# Side-chain changes in a nanobody directed at a DUF317 protein

A strand glutamate, followed directly by a proline and a valine in a loop, placed a negative charge beside a small hydrophobic patch on the target, a DUF317 domain-containing protein from Micromonosporaceae. Further acidic residues and a cysteine–glycine–cysteine loop belonged to the same site.

Target sequence: MYDVIEFLIRTRGGHEWPAIHRGRMPHVLTPAGWDCVGVSGCGCDYRLRCGDTEVSFSGEPVGWEVSFEGPMPKDVATRLVIAVAAQIEQETNQSIEWIQIDS

Starting nanobody sequence: QVQLQESGGGLVQAGGSLRLSCAASGSTLSKYRVGWYRQAPGKQRELVAVILRTITYYADSVKGRFTISRDNAKNTVYLQMDSLRPEDTAVYYCNAYLTPRRDENYWGQGTQVTVSS

Folding the sequences together gives this model.
């Protein structure tokens, strides 16, 4: 049993969703060099399995909502979010920030 | 299953204020993204405001005039509407949406807000 760990990835200047074309999401939202694979099975925009942890991404007006369901420790989840945020910044040419959402 | 009930709508003069409430039963709202949408006759439903945990978002047309807030003890989300204008006239709907998974999506039945000039 694991609490859900959640993050928001958003534009720094506008606090908005950094749009990613649907066909680009697997490339941009999969962290390079991590042992993660894209999986199906949710209504989210994109989902990963990283070991026993599932990571779900959805674009919302507030930004990319990212949730971690599984045993991945918070510090590892944070490093994954940092890696994905950097990939989003490169893809969109926007200044990107992330925050952890209080539960 | 979550059931949502809006209240607080009514007739108000331009420049006035109303507070809408969205009370939930069946589950706690705290895990949901909760939003207010509105639909005027002949127009598409549009997003007004969202609250996700402590993060808020407002449509440009209402920024500075409307405030969304949540009271988890009462399982209720509010939309405080100040400096109301005739163009705010619409049916206002509450939405609770489980994100990012998007596997639970609930709507209230709506509450009418009419702003007279």
């Amino acid at each position: 049993m694991y609490d859900v760990i959640e993050f928001l990835i958003r534009t720094r200047g506008g606090h908005e969703w950094p749009a990613i074309h649907r066909g680009r999401m697997p490339h941009v939202l999969t962290p390079a060099g991590w042992d993660c694979v894209g999986v199906s099975g949710c209504g989210c925009d994109y989902r990963l399995r990283c070991g026993d942890t599932e990571v779900s991404f959805s674009g919302e007006p507030v930004g990319w909502e990212v949730s971690f369901e599984g045993p991945m420790p918070k510090d590892v989840a944070t490093r994954l979010v940092i890696a994905v945020a950097a990939q989003i910044e490169q893809e969109t040419n926007q200044s990107i920030e992330w925050i952890q959402i209080d539960s | 299953q979550v059931q949502l009930q809006e209240s607080g709508g009514g007739l108000v003069q331009a420049g006035g204020s109303l507070r809408l409430s969205c009370a939930a039963s069946g589950s706690t709202l705290s895990k949901y993204r909760v939003g207010w949408y509105r639909q005027a006759p002949g127009k598409q439903r549009e997003l007004v405001a969202v609250i996700l945990r402590t993060i808020t978002y407002y449509a440009d047309s209402v920024k500075g005039r409307f405030t969304i807030s949540r009271d988890n003890a009462k399982n209720t989300v509010y939309l405080q509407m100040d400096s109301l204008r005739p163009e705010d006239t619409a049916v206002y709907y509450c939405n609770a949406y489980l994100t990012p998974r998007r596997d639970e999506n609930y709507w209230g039945q709506g509450t009418q807000v009419t702003v007279s000039s």

All structures were predicted, and the binding outcomes were computed from their interfaces rather than measured. Residues were numbered sequentially along each chain, without an antibody numbering scheme.

In the starting model, binder R33 in CDR1 and R102 in CDR3 formed salt bridges with that glutamate, target E60, while CDR2 covered target P61 and V62. Every change was made in the binder, and each mutant was built on and compared with the best design so far.

## CDR3 and the hydrophobic patch

With R101→Y in CDR3, computed binding went down sharply. The arginine had formed a salt bridge with target E69 and a backbone hydrogen bond with G43, although it lay near the like charge of target R47. The mutant could not be placed reliably, so loss of the salt bridge was only a possible cause.

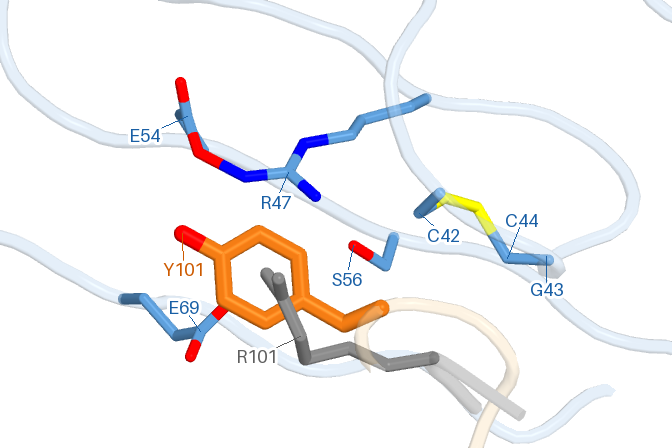
R101→Y laid onto the earlier pose, with the old side chain gray, the new one orange and target residues, including G43, R47 and E69, blue. Only one of the repeated predictions is pictured each time, with dashes for its possible hydrogen bonds; the description keeps to bonds found in a majority of the models.

I55→R in CDR2 also sent computed binding far down. The isoleucine had rested against target L8, V62 and I99, and no dependable complex emerged with arginine. A long, charged side chain probably suited this nonpolar surface poorly.

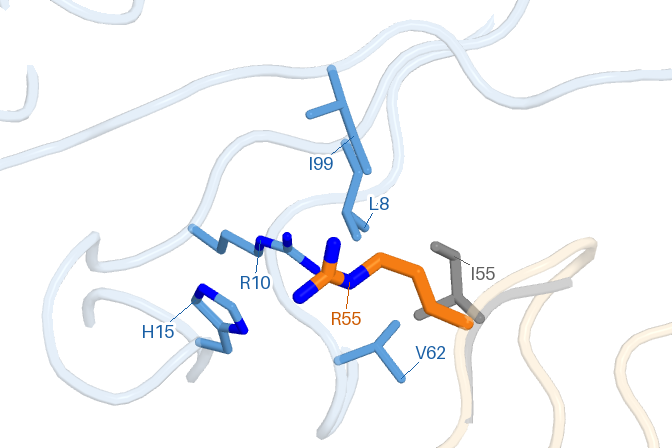
I55→R laid onto the earlier pose near target L8, V62 and I99.

For V50→M/T99→L/R101→Y, computed binding went up, and this mutant became the best design so far. In CDR2, M50 packed against target P61 and V62, where valine had only grazed V62. In CDR3, L99 exchanged the threonine's hydrogen bond to target E65 for packing, while staying against E60. Binder Y101 lay against target C42, R47 and E69 and hydrogen-bonded to E69, removing the pairing of like charges. The unchanged binder Y97 also gained packing and a hydrogen bond with target E60, though some packing elsewhere was lost. No single change could be credited, but the tyrosine that had been costly alone was evidently acceptable in this setting.

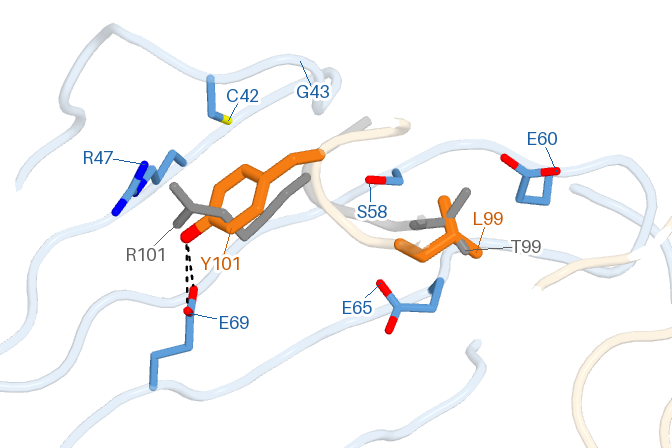
R101→Y and T99→L with target C42, R47, E60, E65 and E69.

## Around target E60 and P61

Computed binding went down with R33→N in CDR1. The asparagine still reached target E60, but a hydrogen bond replaced the salt bridge, suggesting that a neutral donor could not fully substitute for a positive charge.

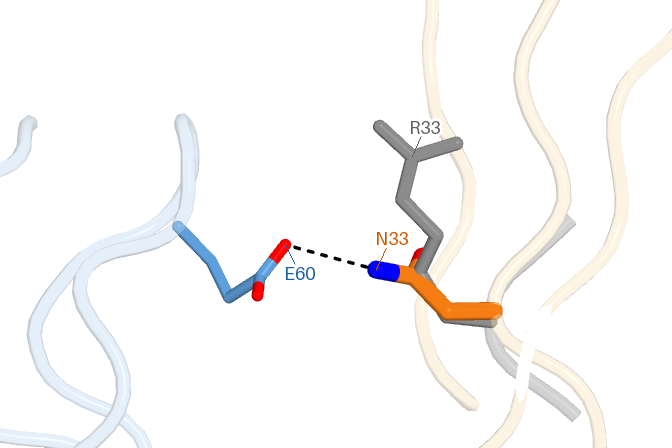
R33→N beside target E60.

The R33→M/I55→L/Y101→R mutant likewise took computed binding down. Binder M33 offered target E60 packing in place of a salt bridge, and L55 touched target L8 and I101 instead of L8 and V62. Binder R101 regained its salt bridge with target E69, but gave up the ring's packing and again sat near target R47. The cost could not be divided among these changes.

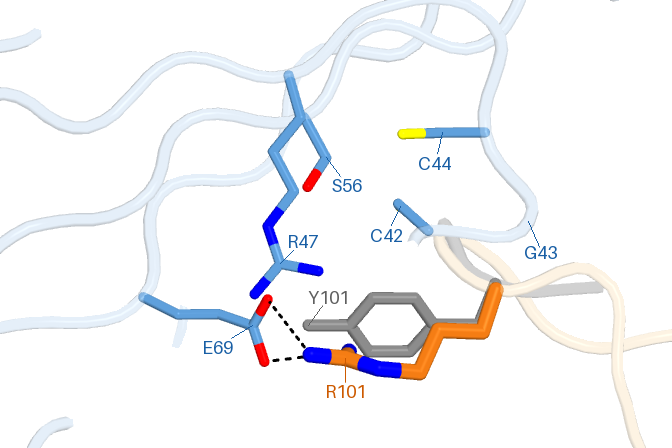
Y101→R with target C42, R47 and E69.

After Y57→W in CDR2, computed binding went up, and the change was carried forward. Tyrosine had contacted target P61, whereas tryptophan spanned both P61 and V62. Fuller coverage of the hydrophobic patch plausibly explained the gain.

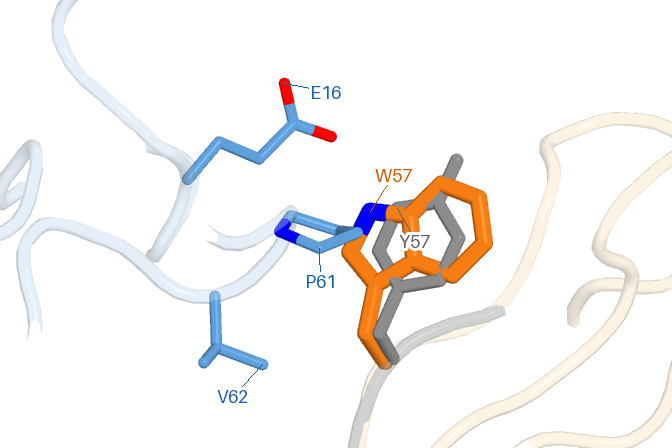
Y57→W with target E16, P61 and V62.

R33→D drove computed binding steeply down. No reliable arrangement was predicted, but the change put a negative charge where arginine had paired with target E60. Repulsion would account for a heavier penalty than asparagine had incurred.

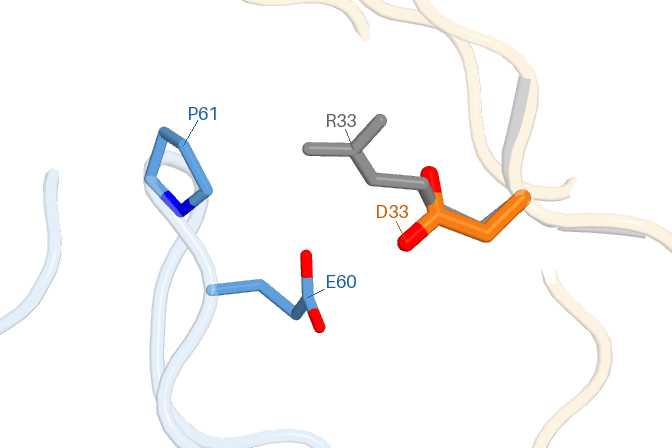
R33→D laid onto the earlier pose beside target E60 and P61.

## The target's cysteine loop and adjoining strands

In the CDR3 mutant R102→W, computed binding went down by a wide margin. The arginine had formed salt bridges with target D45 and E60 and hydrogen bonds to the backbone of G43 and G59. Tryptophan packed along target G43, C44, D45 and S58 and hydrogen-bonded to G43 and S58, yet this apparently did not make up for the lost charge pairing.

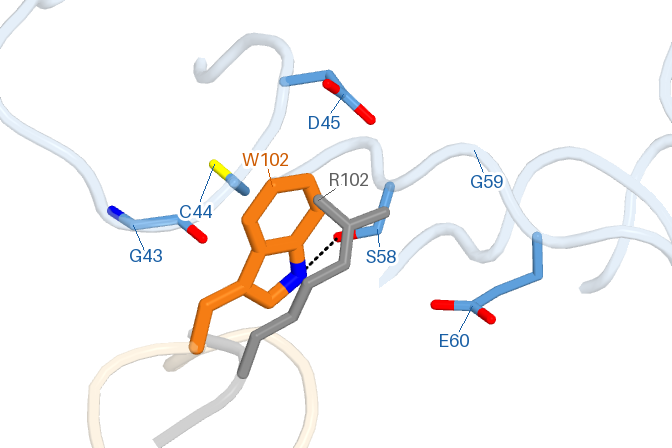
R102→W with target G43, C44, D45, S58 and E60.

At the neighboring position, P100→H brought computed binding far down. Histidine kept the proline's packing against target S56 and S67 and added a hydrogen bond to S67, but this position's backbone hydrogen bonds with target C44 and S58 disappeared. Binder Y101 also lost contacts with target C42 and R47. The rigid proline may have held CDR3 in a shape that fitted the site.

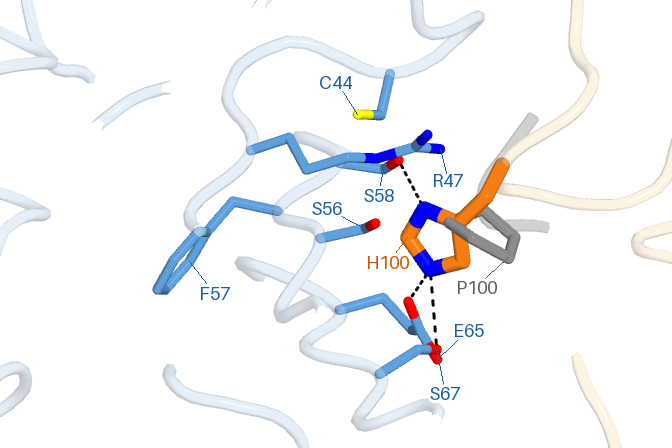
P100→H with target C44, S56, S58 and S67.

## The CDR2 edge and the middle of the site

W57→K moved computed binding up, giving a new best design so far. Lysine preserved the packing against target P61 and V62 while adding a salt bridge with E16 and a hydrogen bond to the H15 backbone. Binder K63 lost its own salt bridge with target E16. The new lysine seemed to serve both kinds of surface, with its hydrocarbon stem on the patch and its charged tip at the polar edge.

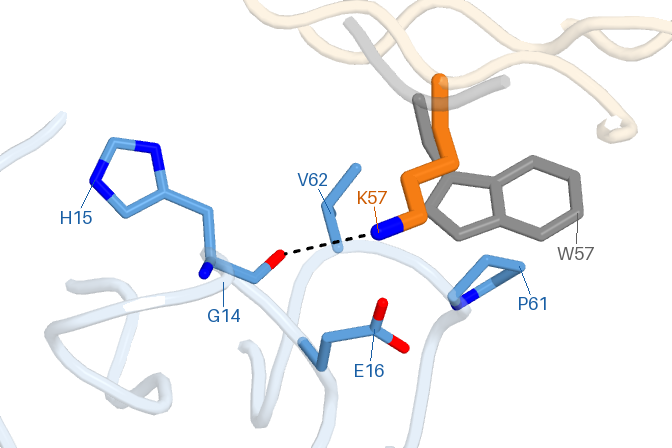
W57→K with target H15, E16, P61 and V62.

With P100→F, computed binding went down markedly. Proline had fitted against target C42, S56 and S67 and shared a backbone hydrogen bond with C44, whereas the mutant's placement was uncertain. As with histidine, added bulk or lost backbone restraint could have been responsible.

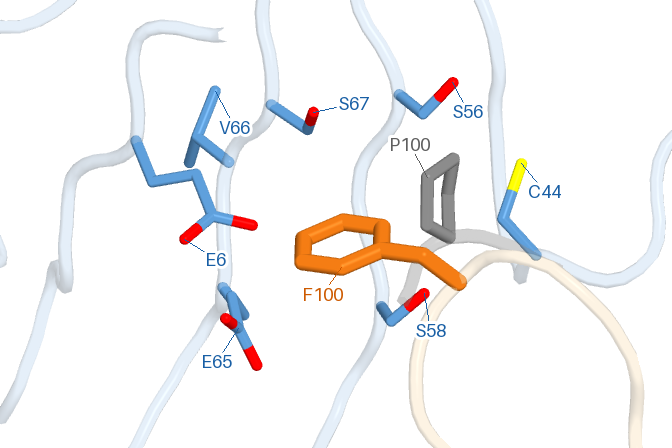
P100→F with target C44, S56, S58 and S67.

M50→Y pushed computed binding a long way down and left no trustworthy model of the complex. The flexible methionine had settled against target P61 and V62, where a rigid aromatic ring may have lacked room.

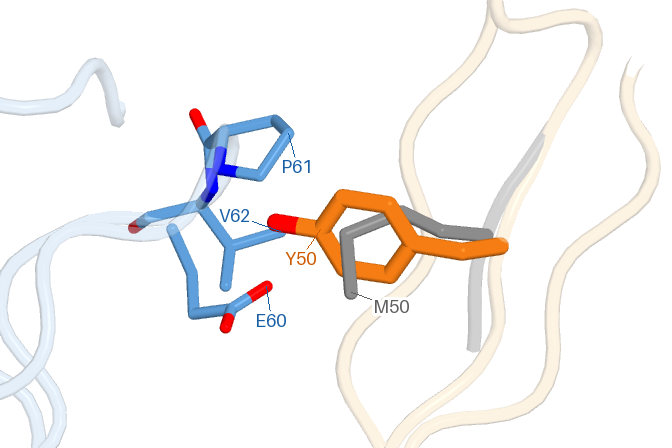
M50→Y laid onto the earlier pose near target E60, P61 and V62.

When R33→M was made alone, computed binding went down. Nonpolar contact with target E60 again replaced the salt bridge. Together with the asparagine and aspartate mutants, this suggested an order of preference at binder position 33: positive, then neutral, then negative.

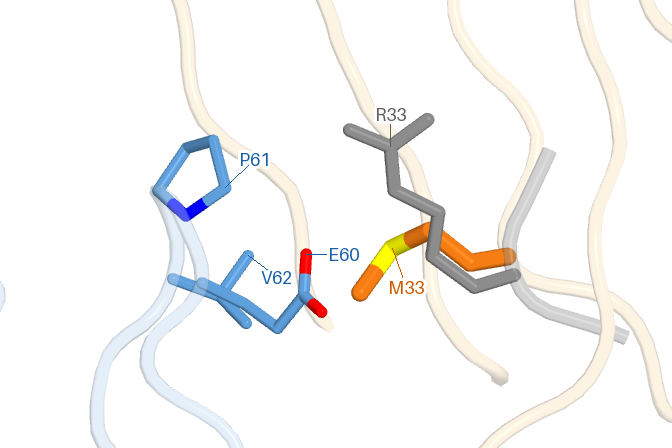
R33→M with target E60, P61 and V62.

## CDR3 opposite target E60

Computed binding went down heavily for K57→R/Y97→I/L99→D. Binder K57 had paired with target E16, Y97 had engaged target E60, and L99 had lain against target E60 and E65. Aspartate beside those glutamates was a plausible liability, but without a credible pose no change could be singled out.

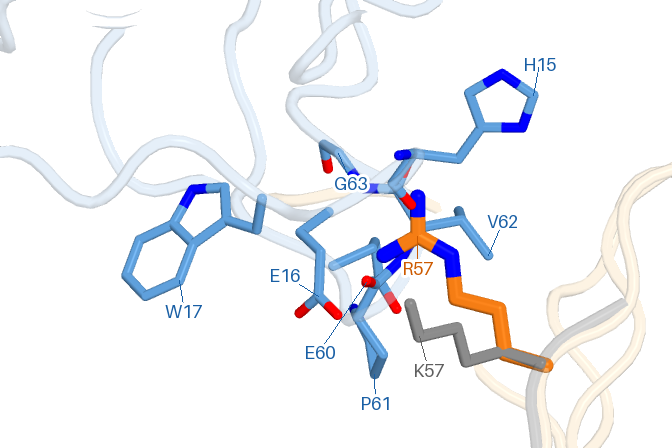
K57→R laid onto the earlier pose near target H15, E16, P61 and V62.

Y97→K also sent computed binding sharply down. Tyrosine had both packed against target E60 and hydrogen-bonded to it, and the lysine mutant found no well-defined position on the target. A positive charge near this glutamate was apparently not enough.

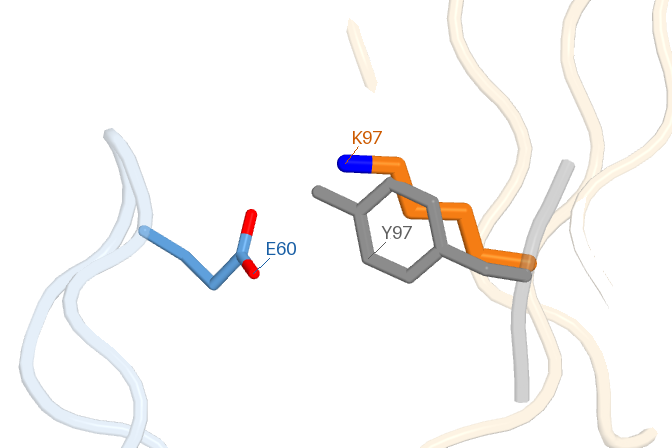
Y97→K beside target E60.

With Y97→Q, computed binding again went far down. Glutamine, though able to donate hydrogen bonds, kept no consistent contact with the target. The tyrosine ring probably supplied the reach and packing surface needed to engage target E60.

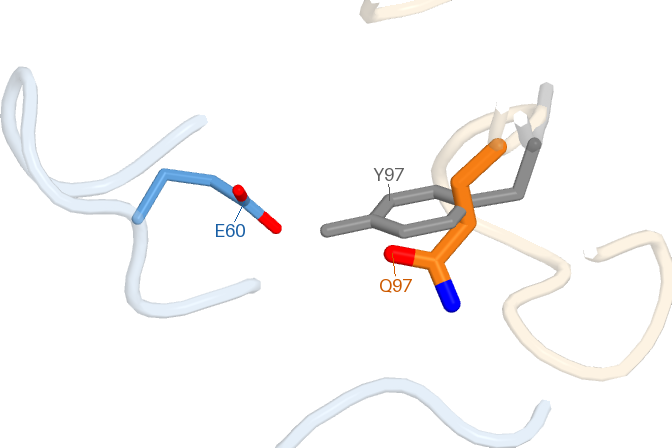
Y97→Q beside target E60.

For M50→S/K57→S/Y97→L, computed binding went down. Binder S50 retained target P61 but lost V62, S57 stayed on that patch but lost the polar links to target H15 and E16, and L97 scarcely reached target E60. The contacts did not explain why this combination cost less than the single changes at position 97.

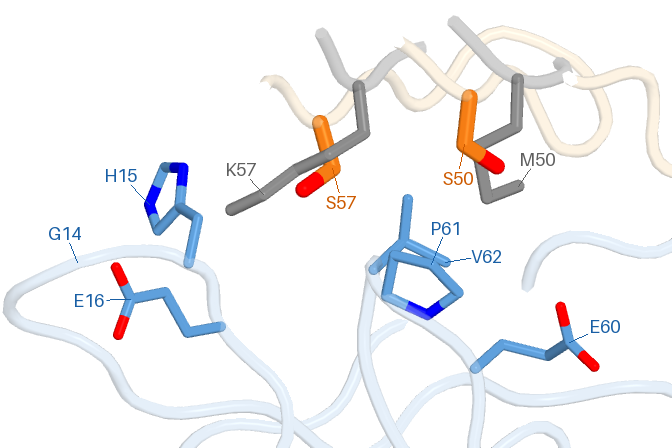
K57→S and M50→S with target H15, E16, P61 and V62.

## Around target D45 and E6

R102→T took computed binding steeply down, and the complex could not be modelled with confidence. Short, neutral threonine could not reproduce the arginine's salt bridges with target D45 and E60. Since bulky tryptophan had also fared badly, charge combined with reach seemed to matter more than size.

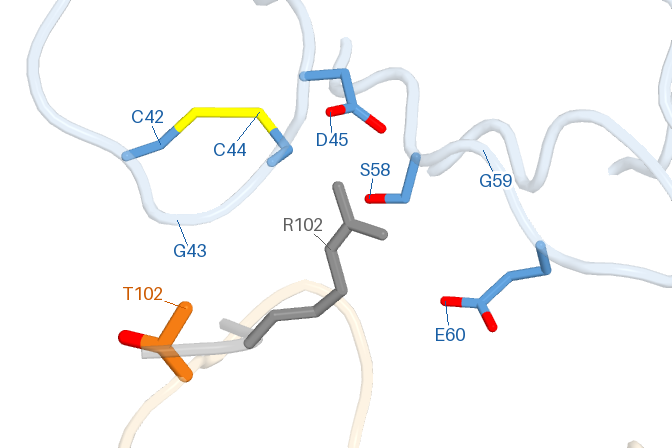
R102→T with target G43, D45, G59 and E60.

In the CDR2 mutant R53→L/I55→S/K57→N, computed binding went down greatly. The changes removed the binder's charged partners for target E6 and E16, along with the isoleucine that had covered target L8 and V62. No convincing pose remained, and the individual effects were unresolved.

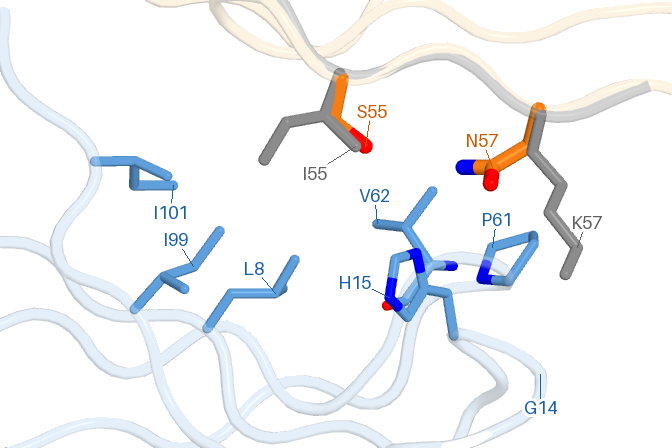
K57→N and I55→S laid onto the earlier pose near target L8, H15, P61 and V62.

## The interface as a whole

The best design overall carried V50→M/Y57→K/T99→L/R101→Y. Its computed binding was far above that of the starting nanobody, and its interface was predicted with confidence.

Final nanobody sequence: QVQLQESGGGLVQAGGSLRLSCAASGSTLSKYRVGWYRQAPGKQRELVAMILRTITKYADSVKGRFTISRDNAKNTVYLQMDSLRPEDTAVYYCNAYLLPYRDENYWGQGTQVTVSS

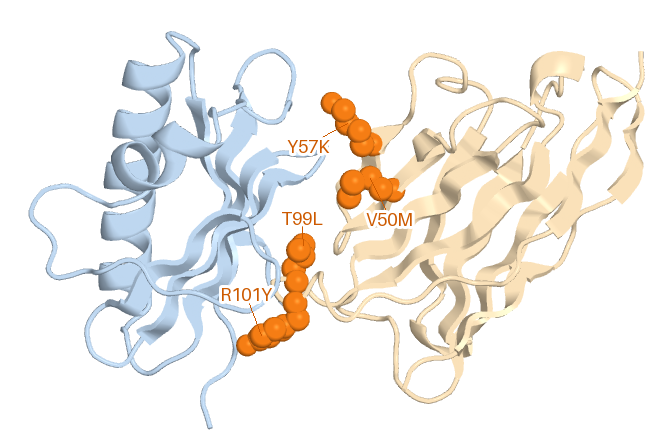
The whole final complex, with the target pale blue, the binder pale orange and the side chains that differ from the start as orange spheres.

The predictions favored a binder that met the target's acidic residues with well-placed positive charges: R33 facing target E60, R102 spanning target D45 and E60, and K57 reaching target E16. Binder R53 paired with target E6 but was never changed alone. Tyrosine was preferred at binder position 97, against target E60, and proline at position 100, beside the cysteine loop. The hydrophobic surface of target L8, P61 and V62 was best served by aliphatic groups, namely binder M50, I55 and the stem of K57. Binder M50, L99 and Y101 were favored as a set, with no separate gain established for any of them.

The predictions disfavored neutral or acidic replacements at binder position 33, loss of the arginine at 102, arginine at 55, aromatic side chains at 50 or 100, and flexible polar substitutes for Y97. Even on this acidic site, added positive charge raised computed binding only where it reached a partner and preserved the existing packing.